# Substitutions in a nanobody against a Rosa ribonuclease H-like protein

Target, a putative ribonuclease H-like domain-containing protein from Rosa: MGIWSIWKNKNSMLWDNTSRPAADLFLSAMTWLDEFKKAQASSEINRSQGIERWQPAQGSLVKINVDGAFLPSLNHGGLGGIVQDSNGQFMGALDHSVPHISSAKQAELLAIRVGLDLLQQLHLDRAIVETDCLTVVQDIAYKNAALTEFGSIIDDILMLLRSMPEVQIKYAPWSCNKVAHRLASIGSESHKNETWLTHSPSCIADVLLYDCNLLNH

Starting nanobody (VHH): QVQLVESGGGLVQAGGSLKVSCAASGRTFSELSMAWFRQAPGKEREFVSGINLWGDTRYADSVKGRFTISRDNTKNTVSLQMDSLKPEDTAVYYCAAVDALSGGPTSEEFFDYWGQGTQVTVSS

Modelled complex:
């Protein structure tokens, strides 16, 4: 009992840090795989119907796609961001968990701000930021900061844009923003802030490969 | 989707003034960032001046203090007032636009929409 109990406690403490998260990681991976298969099938259908798909930025520009997820019943959200070069190759990504948020608009604004922060961290000052939330683009365009509860987030975004004048924020349809959607969804469920600067996360590897293969002709 | 038409080019003597204008259609003009570029014969197209959707302006060093960019959101126009013109200002002047939130890009690859250009000739 003594030696086995000590080994069991040490292994249980080590495995409690990994085994319960491992069960959650397995379920998340299975969910991600199912969503990837649906997105791949939807992308093929959308292509045959002329629906827009993700395209890299032209020239020497990089593109970052951002998305915010909001879980209204939990007042919780997730932020996703993915940076790809002009060939669709991975340059960086994030998924962040965001507690204590009140709306989808707040999540979208936070996603734009954290995406601009990622560009600064990567020293990428010539880029296109894409969001699928037209309302947020309009709120920033019209400087509705003083009239919205999220005015400080908008002020931060404006300051970042002025400090990086060769960075642009553009609207893009949901169909062009699928990797960011996946990352935001993962962030809303993970309760962690994760950033990848060297290697792409496995949860988006197939989508990145798909984007890259579309460009190799 | 955005159409840009320049006007106001012509021949002017050195030291003179000229105003070029650009009319935009097809999208909400107040959400566009606008710029002027120019191309002299045998040279690459270069940034002259820009004005973002918030009214912030930028100027190339070669024109700062002589050129003034402005926008009129009620007429959907951007204008470039060019004073103290020099022979080296001779070029085709192009209006450019992008429907993006930006602090003020100066590289032509950021602009999606282009006009046909208007000739400005400054004689000695």
């Amino acid at each position: 009992m003594g030696i086995w109990s000590i080994w069991k406690n040490k292994n249980s403490m080590l495995w409690d840090n990994t085994s319960r998260p491992a069960a959650d990681l397995f379920l998340s991976a299975m969910t991600w795989l199912d969503e990837f298969k649906k997105a791949q099938a939807s992308s093929e259908i959308n292509r045959s119907q002329g629906i827009e798909r993700w395209q890299p930025a032209q020239g020497s520009l990089v593109k970052i796609n951002v998305d915010g997820a909001f879980l209204p019943s939990l007042n919780h959200g997730g932020l996703g961001g993915i940076v790809q070069d002009s060939n669709g190759q991975f340059m960086g990504a994030l998924d962040h968990s965001v507690p204590h948020i009140s709306s989808a608009k707040q999540a979208e604004l936070l996603a734009i701000r954290v995406g601009l922060d990622l560009l600064q961290q990567l020293h990428l000052d010539r880029a296109i930021v894409e969001t699928d939330c037209l309302t947020v683009v309009q709120d920033i365009a019209y400087k509705n900061a003083a009239l919205t509860e999220f005015g400080s987030i908008i002020d931060d975004i404006l300051m970042l844009l002025r400090s990086m004048p060769e960075v642009q924020i553009k609207y893009a349809p949901w169909s062009c923003n699928k990797v960011a959607h996946r990352l935001a969804s993962i962030g809303s469920e993970s309760h962690k802030n994760e950033t990848w600067l060297t290697h792409s996360p496995s949860c988006i590897a197939d989508v990145l490969l798909y984007d890259c293969n579309l460009l190799n002709h | 989707q955005v159409q840009l038409v320049e006007s106001g080019g012509g021949l002017v003597q050195a030291g003179g003034s000229l105003k070029v204008s650009c009319a935009a259609s097809g999208r909400t003009f107040s959400e566009l960032s606008m710029a002027w570029f120019r191309q002299a014969p045998g040279k690459e197209r270069e940034f002259v001046s820009g004005i973002n959707l918030w009214g912030d302006t930028r100027y190339a060093d070669s024109v700062k203090g002589r050129f003034t960019i402005s926008r009129d959101n009620t007429k959907n126009t951007v204008s470039l007032q060019m004073d103290s013109l020099k022979p080296e200002d001779t070029a085709v002047y192009y209006c450019a636009a992008v429907d993006a939130l930006s602090g003020g890009p100066t590289s032509e690859e950021f602009f999606d929409y282009w006009g046909q250009g208007t000739q400005v000739t400054v004689s000695s």

Residues are numbered sequentially along each chain, not by an antibody scheme. The structures and binding effects described here, however plausible, were computed and never measured.

The site combined a largely nonpolar helical surface (target V137, I140, A141 and L158), a strand running from V167 to Y171, and the neighbouring S60, L61, R126, P165 and E166. In the starting model, binder W54 in CDR2 and L101 in CDR3 lay against the helices, and L101 made a backbone hydrogen bond with target I169. Further along CDR3, F110 rested on target L61, R126, E166 and Q168. Binder D56, E109 and D112 formed salt bridges with target R162, R126 and K170, respectively. This nanobody was the first lead, and each design was built on, and compared with, the current lead.

## Design 1: G104I/P105R

G104I/P105R, applied to the starting nanobody, yielded a far looser predicted binder. In CDR3, G104 had only grazed target P165, while P105 had brushed P165, E166 and Q168. The variant could not be placed reliably, so its contacts were unknown. Glycine permits unusual backbone angles and proline restricts them, so replacing both may have changed the shape of the loop. The pair was dropped.

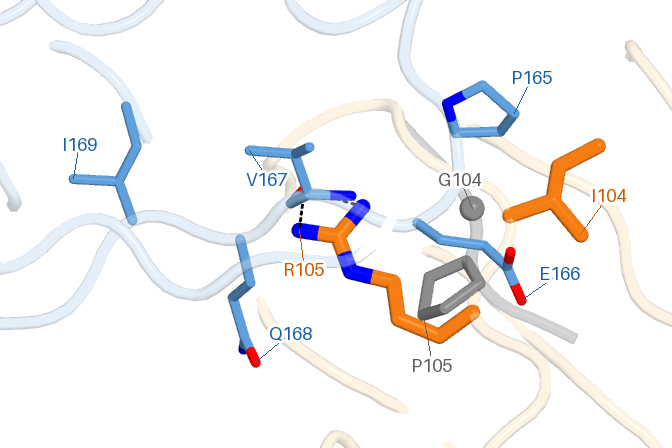
G104I/P105R beside target P165 through I169, with old side chains in gray, new ones in orange and target residues in blue. Dashes in these pictures mark polar contacts in a single prediction; the description keeps to bonds found in a majority of the models.

## Design 2: T106Y

T106Y rendered the binder much less sticky toward the target in the prediction. The CDR3 threonine had lightly touched target E166, whereas tyrosine found no lasting partner, and binder E31 in CDR1 stopped resting against target Y142. A bulky ring may have fitted this part of the loop poorly, though the contacts alone did not explain so large a drop. T106 stayed.

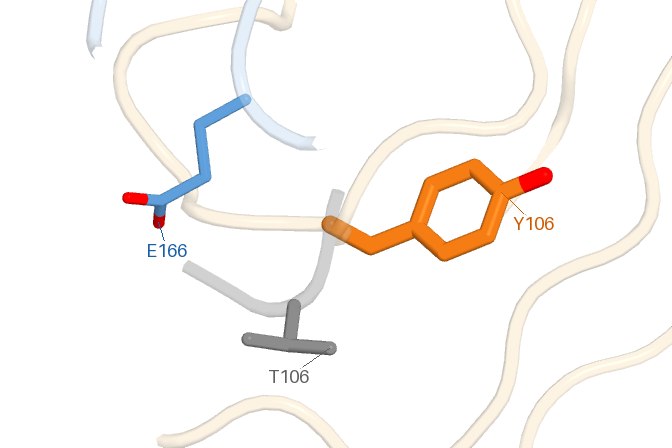
T106Y shown with target E166.

## Design 3: T106N

For T106N, the predicted binding call was essentially unchanged from the current lead. Asparagine skimmed target E166 just as threonine had. Set beside the tyrosine result, this suggested that the position accepted a compact polar side chain more readily than a large aromatic one. The substitution was not carried forward.

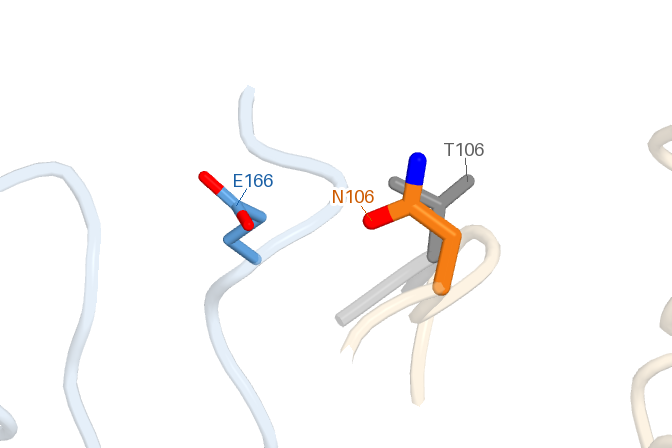
T106N shown with target E166.

## Design 4: L101T/G103E

L101T/G103E drew a computed call of far worse. Binder L101 had lain against target V137, I140, A141 and I169; the shorter, more polar threonine kept the backbone bond to I169 but packed only against I140. E103 pressed on target L161, R162 and P165, which glycine had merely brushed. Elsewhere, binder D56 lost its salt bridge to R162 and binder S107 its hydrogen bond to E166. Reduced nonpolar coverage was a plausible cause, but neither substitution was isolated, and both were dropped.

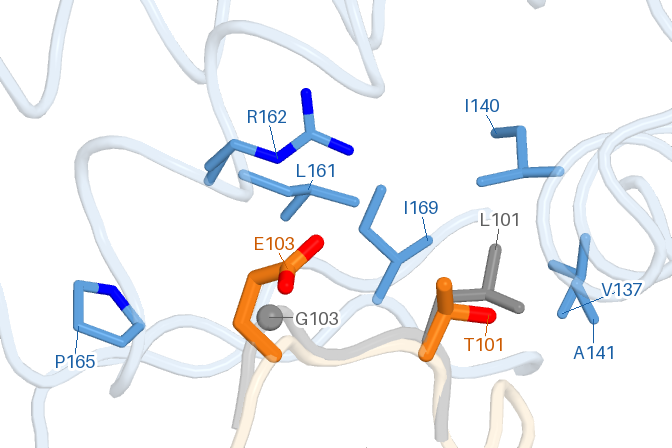
L101T/G103E among target V137, I140, A141, L161, R162, P165 and I169.

## Design 5: A100I/L101N

A100I/L101N yielded a looser binder in the model. In CDR3, A100 had sat against target Q168 and K170, but I100 took over V137, A141 and I169, former partners of L101. N101 only grazed target L161 and V167 and lacked the backbone bond to I169.

The other loops shifted too. Binder R27 met target Y142, binder L53 moved from A141 to K143, and binder W54 gained R162, while the hydrogen bonds from binder E31 to Y142 and W54 to A141 disappeared. Isoleucine seemed to have displaced the polar asparagine on the nonpolar patch without restoring the original fit. The lead stood.

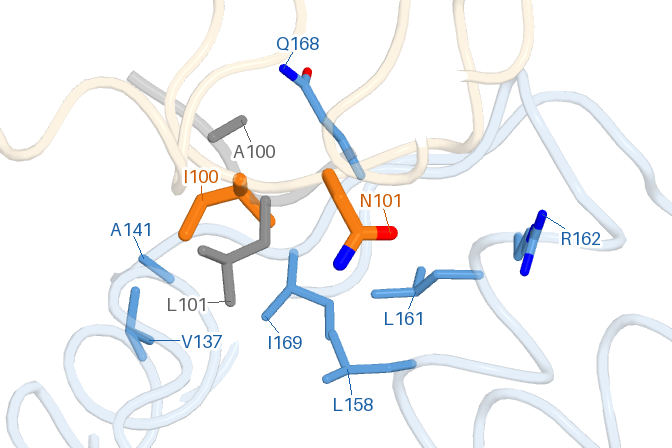
A100I/L101N with target V137, A141, L158, L161, R162, Q168 and I169.

## Design 6: D56Y/S107G

D56Y/S107G left the binder about as sticky as the current lead, by prediction. In CDR2, tyrosine exchanged the salt bridge with target R162 for glancing contact with K143 and R162. In CDR3, glycine gave up the serine's hydrogen bond to target E166, and binder F110 gained contact with target I128. Neither polar link appeared essential, perhaps because water competes well for such partners. The pair was not kept.

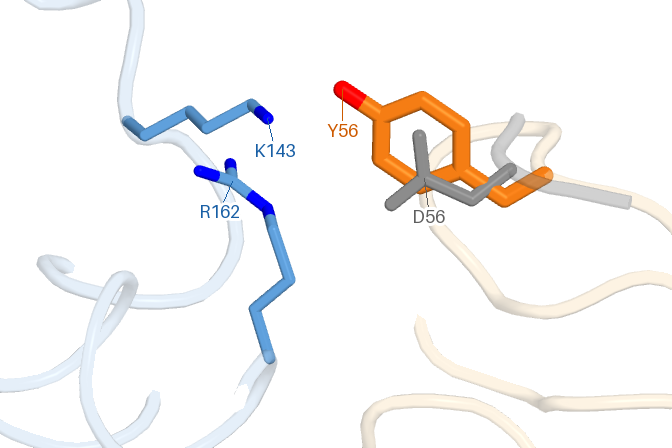
D56Y beside target K143 and R162.

## Design 7: G104K

For G104K, the computed binding call was weakened relative to the current lead. Lysine, like glycine, made only marginal contact with target P165, so the contacts offered no explanation. The loop may have needed glycine's backbone freedom or its lack of bulk. G104 stayed.

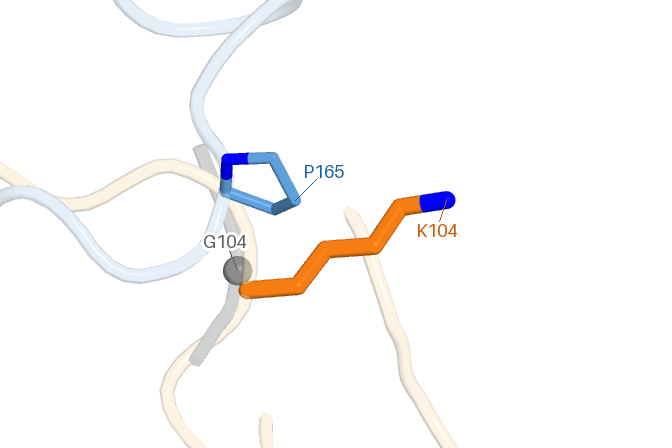
G104K next to target P165.

## Design 8: F110Y

The predicted call on F110Y was no real difference. Tyrosine still lay on target L61, E166 and Q168, though no longer on R126, and a hydrogen bond to the E166 backbone replaced the one to Q168. Binder R58 gained a salt bridge with E166, while binder S107 lost its bond to that residue. These exchanges apparently balanced, and F110 remained.

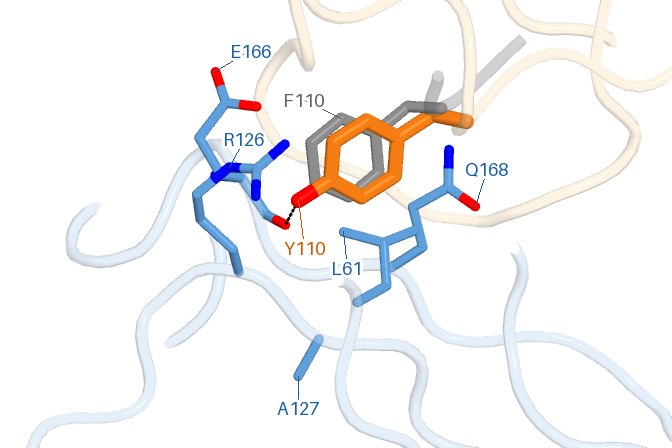
F110Y with target L61, R126, A127, E166 and Q168.

## Design 9: L53E/F110N

L53E/F110N yielded a binder predicted to be about equivalent to the current lead. In CDR2, L53 had rested on target A141, but glutamate held no steady contact. N110 lost the ring's packing, kept the backbone hydrogen bond to target Q168 and added a bond to E166.

Nearby, binder T106 bonded through its backbone to E166, binder S107 switched from E166 to R126, and binder E109 reached the backbone of target S60. The new polar links may have offset the lost packing. Neither substitution was carried forward.

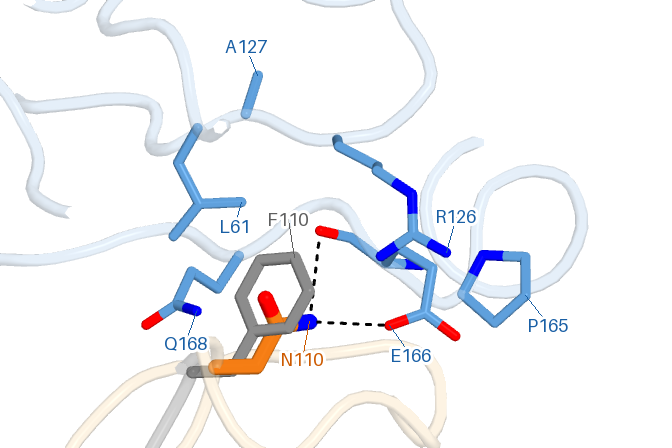
F110N with target L61, R126, A127, P165, E166 and Q168.

## Design 10: S33D/T106S

S33D/T106S rendered the modelled binder stickier toward the target. Position 33 in CDR1 had no steady target contact before or after, and S106 brushed target E166 as threonine had.

The differences lay elsewhere. Binder F29 settled against target L134 and Y171, suitable nonpolar partners for its ring, and made a backbone hydrogen bond to Q138. Binder E31 lost its hydrogen bond to Y142, and binder D56 its salt bridge to R162. An indirect repositioning of CDR1 could have accounted for the gain, although neither substitution could be credited alone. Both were carried forward in the new lead.

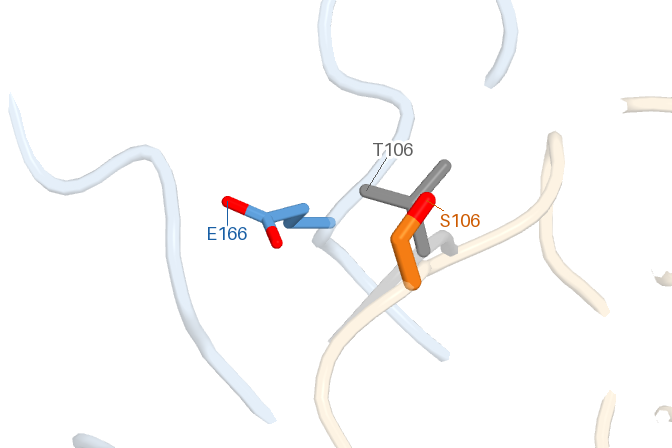
T106S shown with target E166.

## Design 11: S107G

For S107G, the predicted binding call was roughly unchanged. In the current lead, the serine hydrogen-bonded to target R126 and E166, whereas glycine made no persistent contact. As in design 6, this hydroxyl seemed to contribute little despite having partners. S107 was retained.

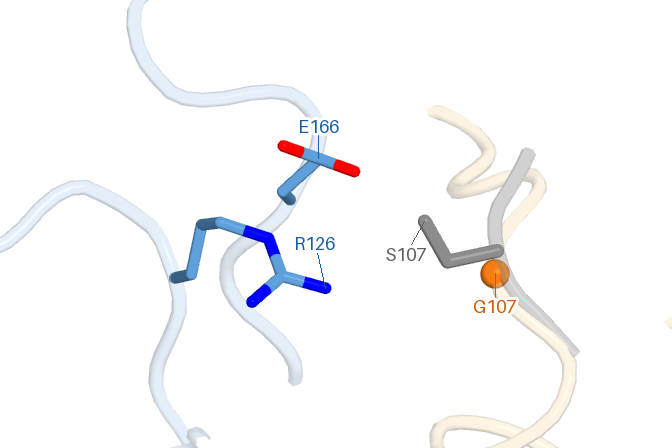
S107G near target R126 and E166.

## Design 12: G103P

G103P drew a computed call of better. The CDR3 glycine had only skimmed target L161, P165 and V167, while proline nestled against L161 and P165. Binder W54 lost its contact with target I140. The proline ring probably supplied a compact nonpolar match for this patch, and may also have stiffened the loop in a suitable shape. Glutamate had reached the same residues in design 4, but carried a charge and came with L101T. G103P joined S33D/T106S in the current lead.

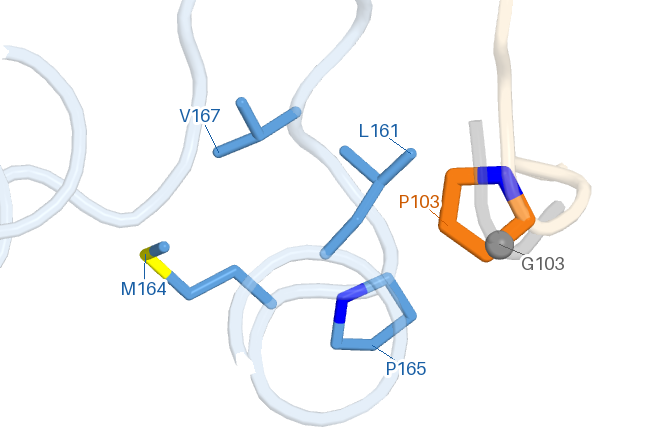
G103P with target L161, M164, P165 and V167.

## Design 13: G104V/E109D

G104V/E109D, applied to the current lead, yielded a far looser predicted binder. G104 had scarcely met target P165, but E109 had hydrogen-bonded to the side chain and backbone of target S60, lain on L61 and paired with R126. No dependable pose emerged for the variant. A branched residue at 104, a shorter acid at 109, or both could have been responsible. The pair was dropped.

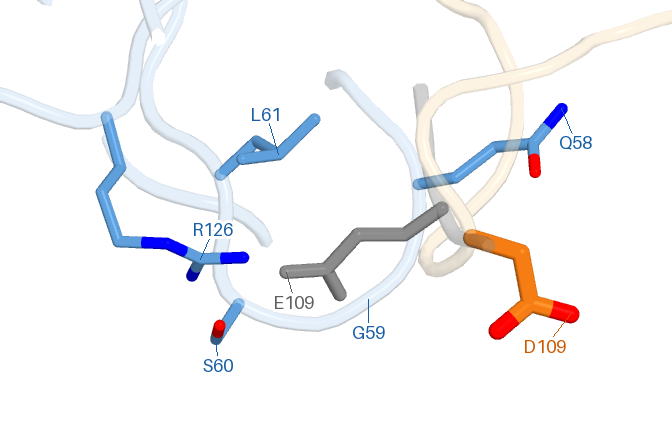
E109D, with the variant laid onto the earlier design's pose, near target Q58 through L61 and R126.

## Design 14: E109D/F111Y

E109D/F111Y made the binder neither appreciably more nor less sticky in the prediction. Aspartate, one methylene shorter than glutamate, touched target Q58 and L61 but lost the links to S60 and R126. CDR3 position 111 had no steady target contact with either ring.

Binder E31 regained its hydrogen bond to target Y142, and binder R58 and S106 engaged target E166 through a salt bridge and a backbone bond, while binder F29 left L134 and Y171. The gains may have cancelled the losses. The lead did not change.

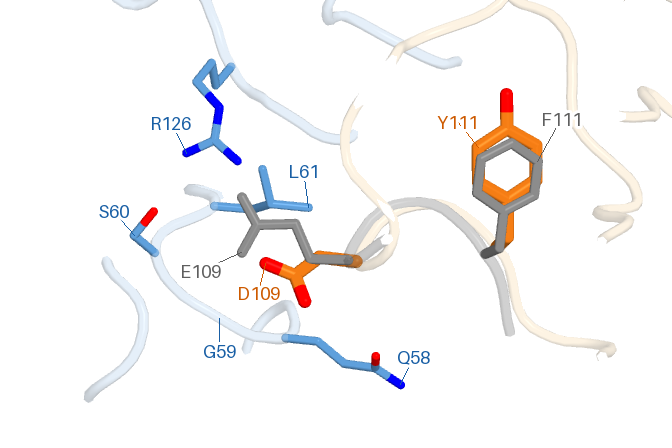
E109D/F111Y with target Q58 through L61 and R126.

## Design 15: E109D

For E109D alone, the computed binding call was greatly weakened, and the variant had no trustworthy placement. Glutamate's reach to target S60 and R126 therefore probably mattered in this lead. The need was not absolute, since the same substitution had been tolerated beside F111Y. That tyrosine apparently compensated indirectly, having no steady target contact of its own. E109 stayed.

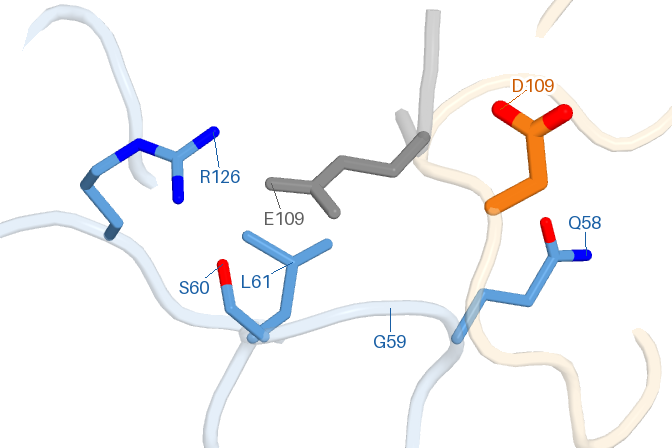
E109D overlaid on the earlier design's pose, beside target Q58 through L61 and R126.

## Design 16: G104V

The predicted call on G104V was far worse. Glycine had little contact to lose, just a light touch on target P165, yet the valine variant could not be positioned with confidence. Together with the lysine result and the isoleucine-containing pair, this pointed to a role for G104 in shaping CDR3. The substitution was dropped.

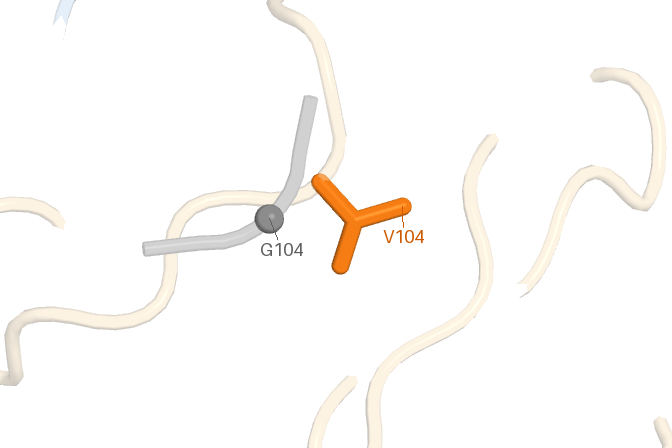
G104V, with no target residue close enough to be drawn.

## Design 17: E109D/F110L

E109D/F110L yielded a much looser binder in the computation. In the current lead, E109 held target S60, L61 and R126, while F110 covered L61, R126, I128, E166 and Q168. The variant's pose was too uncertain to assign contacts. Because E109D alone had also caused a large drop, the effect of leucine could not be judged. The lead stood.

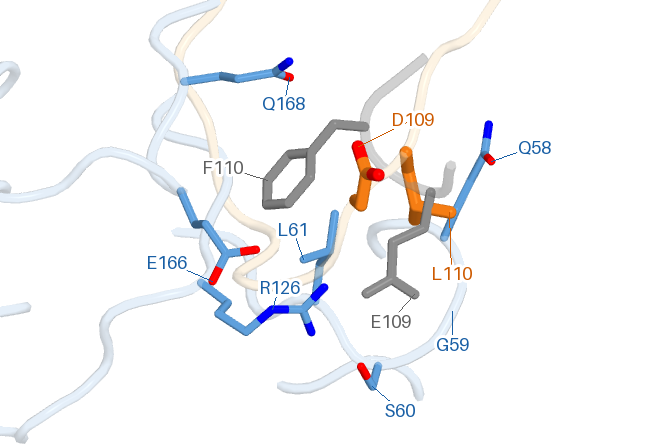
E109D/F110L laid onto the earlier design's pose, with target Q58 through L61, R126, E166 and Q168.

## The final design

The overall best was design 12, carrying S33D/G103P/T106S. It was predicted to bind far better than the starting nanobody, and its interface was modelled with confidence.

Final sequence: QVQLVESGGGLVQAGGSLKVSCAASGRTFSELDMAWFRQAPGKEREFVSGINLWGDTRYADSVKGRFTISRDNTKNTVSLQMDSLKPEDTAVYYCAAVDALSPGPSSEEFFDYWGQGTQVTVSS

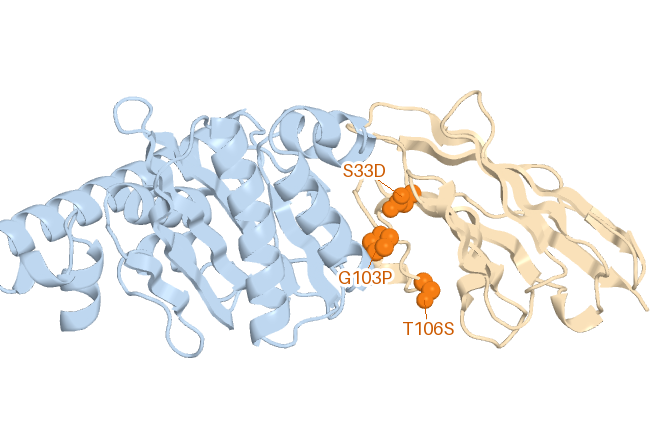
The whole final complex, with the target in pale blue, the binder in pale orange and the S33D/G103P/T106S side chains as orange spheres.

## What this target wants from a binder

The predictions favored nonpolar side chains against the target's helices. Binder L101 covered V137, I140 and A141 while bonding to the I169 backbone, and binder W54 lay on K143, L158 and L161, though it was never varied. Proline at 103, against target L161 and P165, was the one gain traced to a single substitution. S33D/T106S helped as a pair, accompanied by binder F29 settling on target L134 and Y171.

On the polar side of the site, the models favored a glutamate at binder position 109, long enough to reach target S60 and R126. Binder A100 rested on Q168 and K170, and the untested D112 paired with K170. Binder F110 made broad contact, but tyrosine served about as well, as did asparagine alongside L53E. The polar links of binder D56 and S107 appeared dispensable.

The predictions also favored keeping glycine at 104 and a compact polar residue at 106, although both hardly met the target. They disfavored larger residues at 104, tyrosine at 106, aspartate at 109 without F111Y, and both pairs that made position 101 polar. Preserving the shape of CDR3 appeared to matter alongside the contacts it made.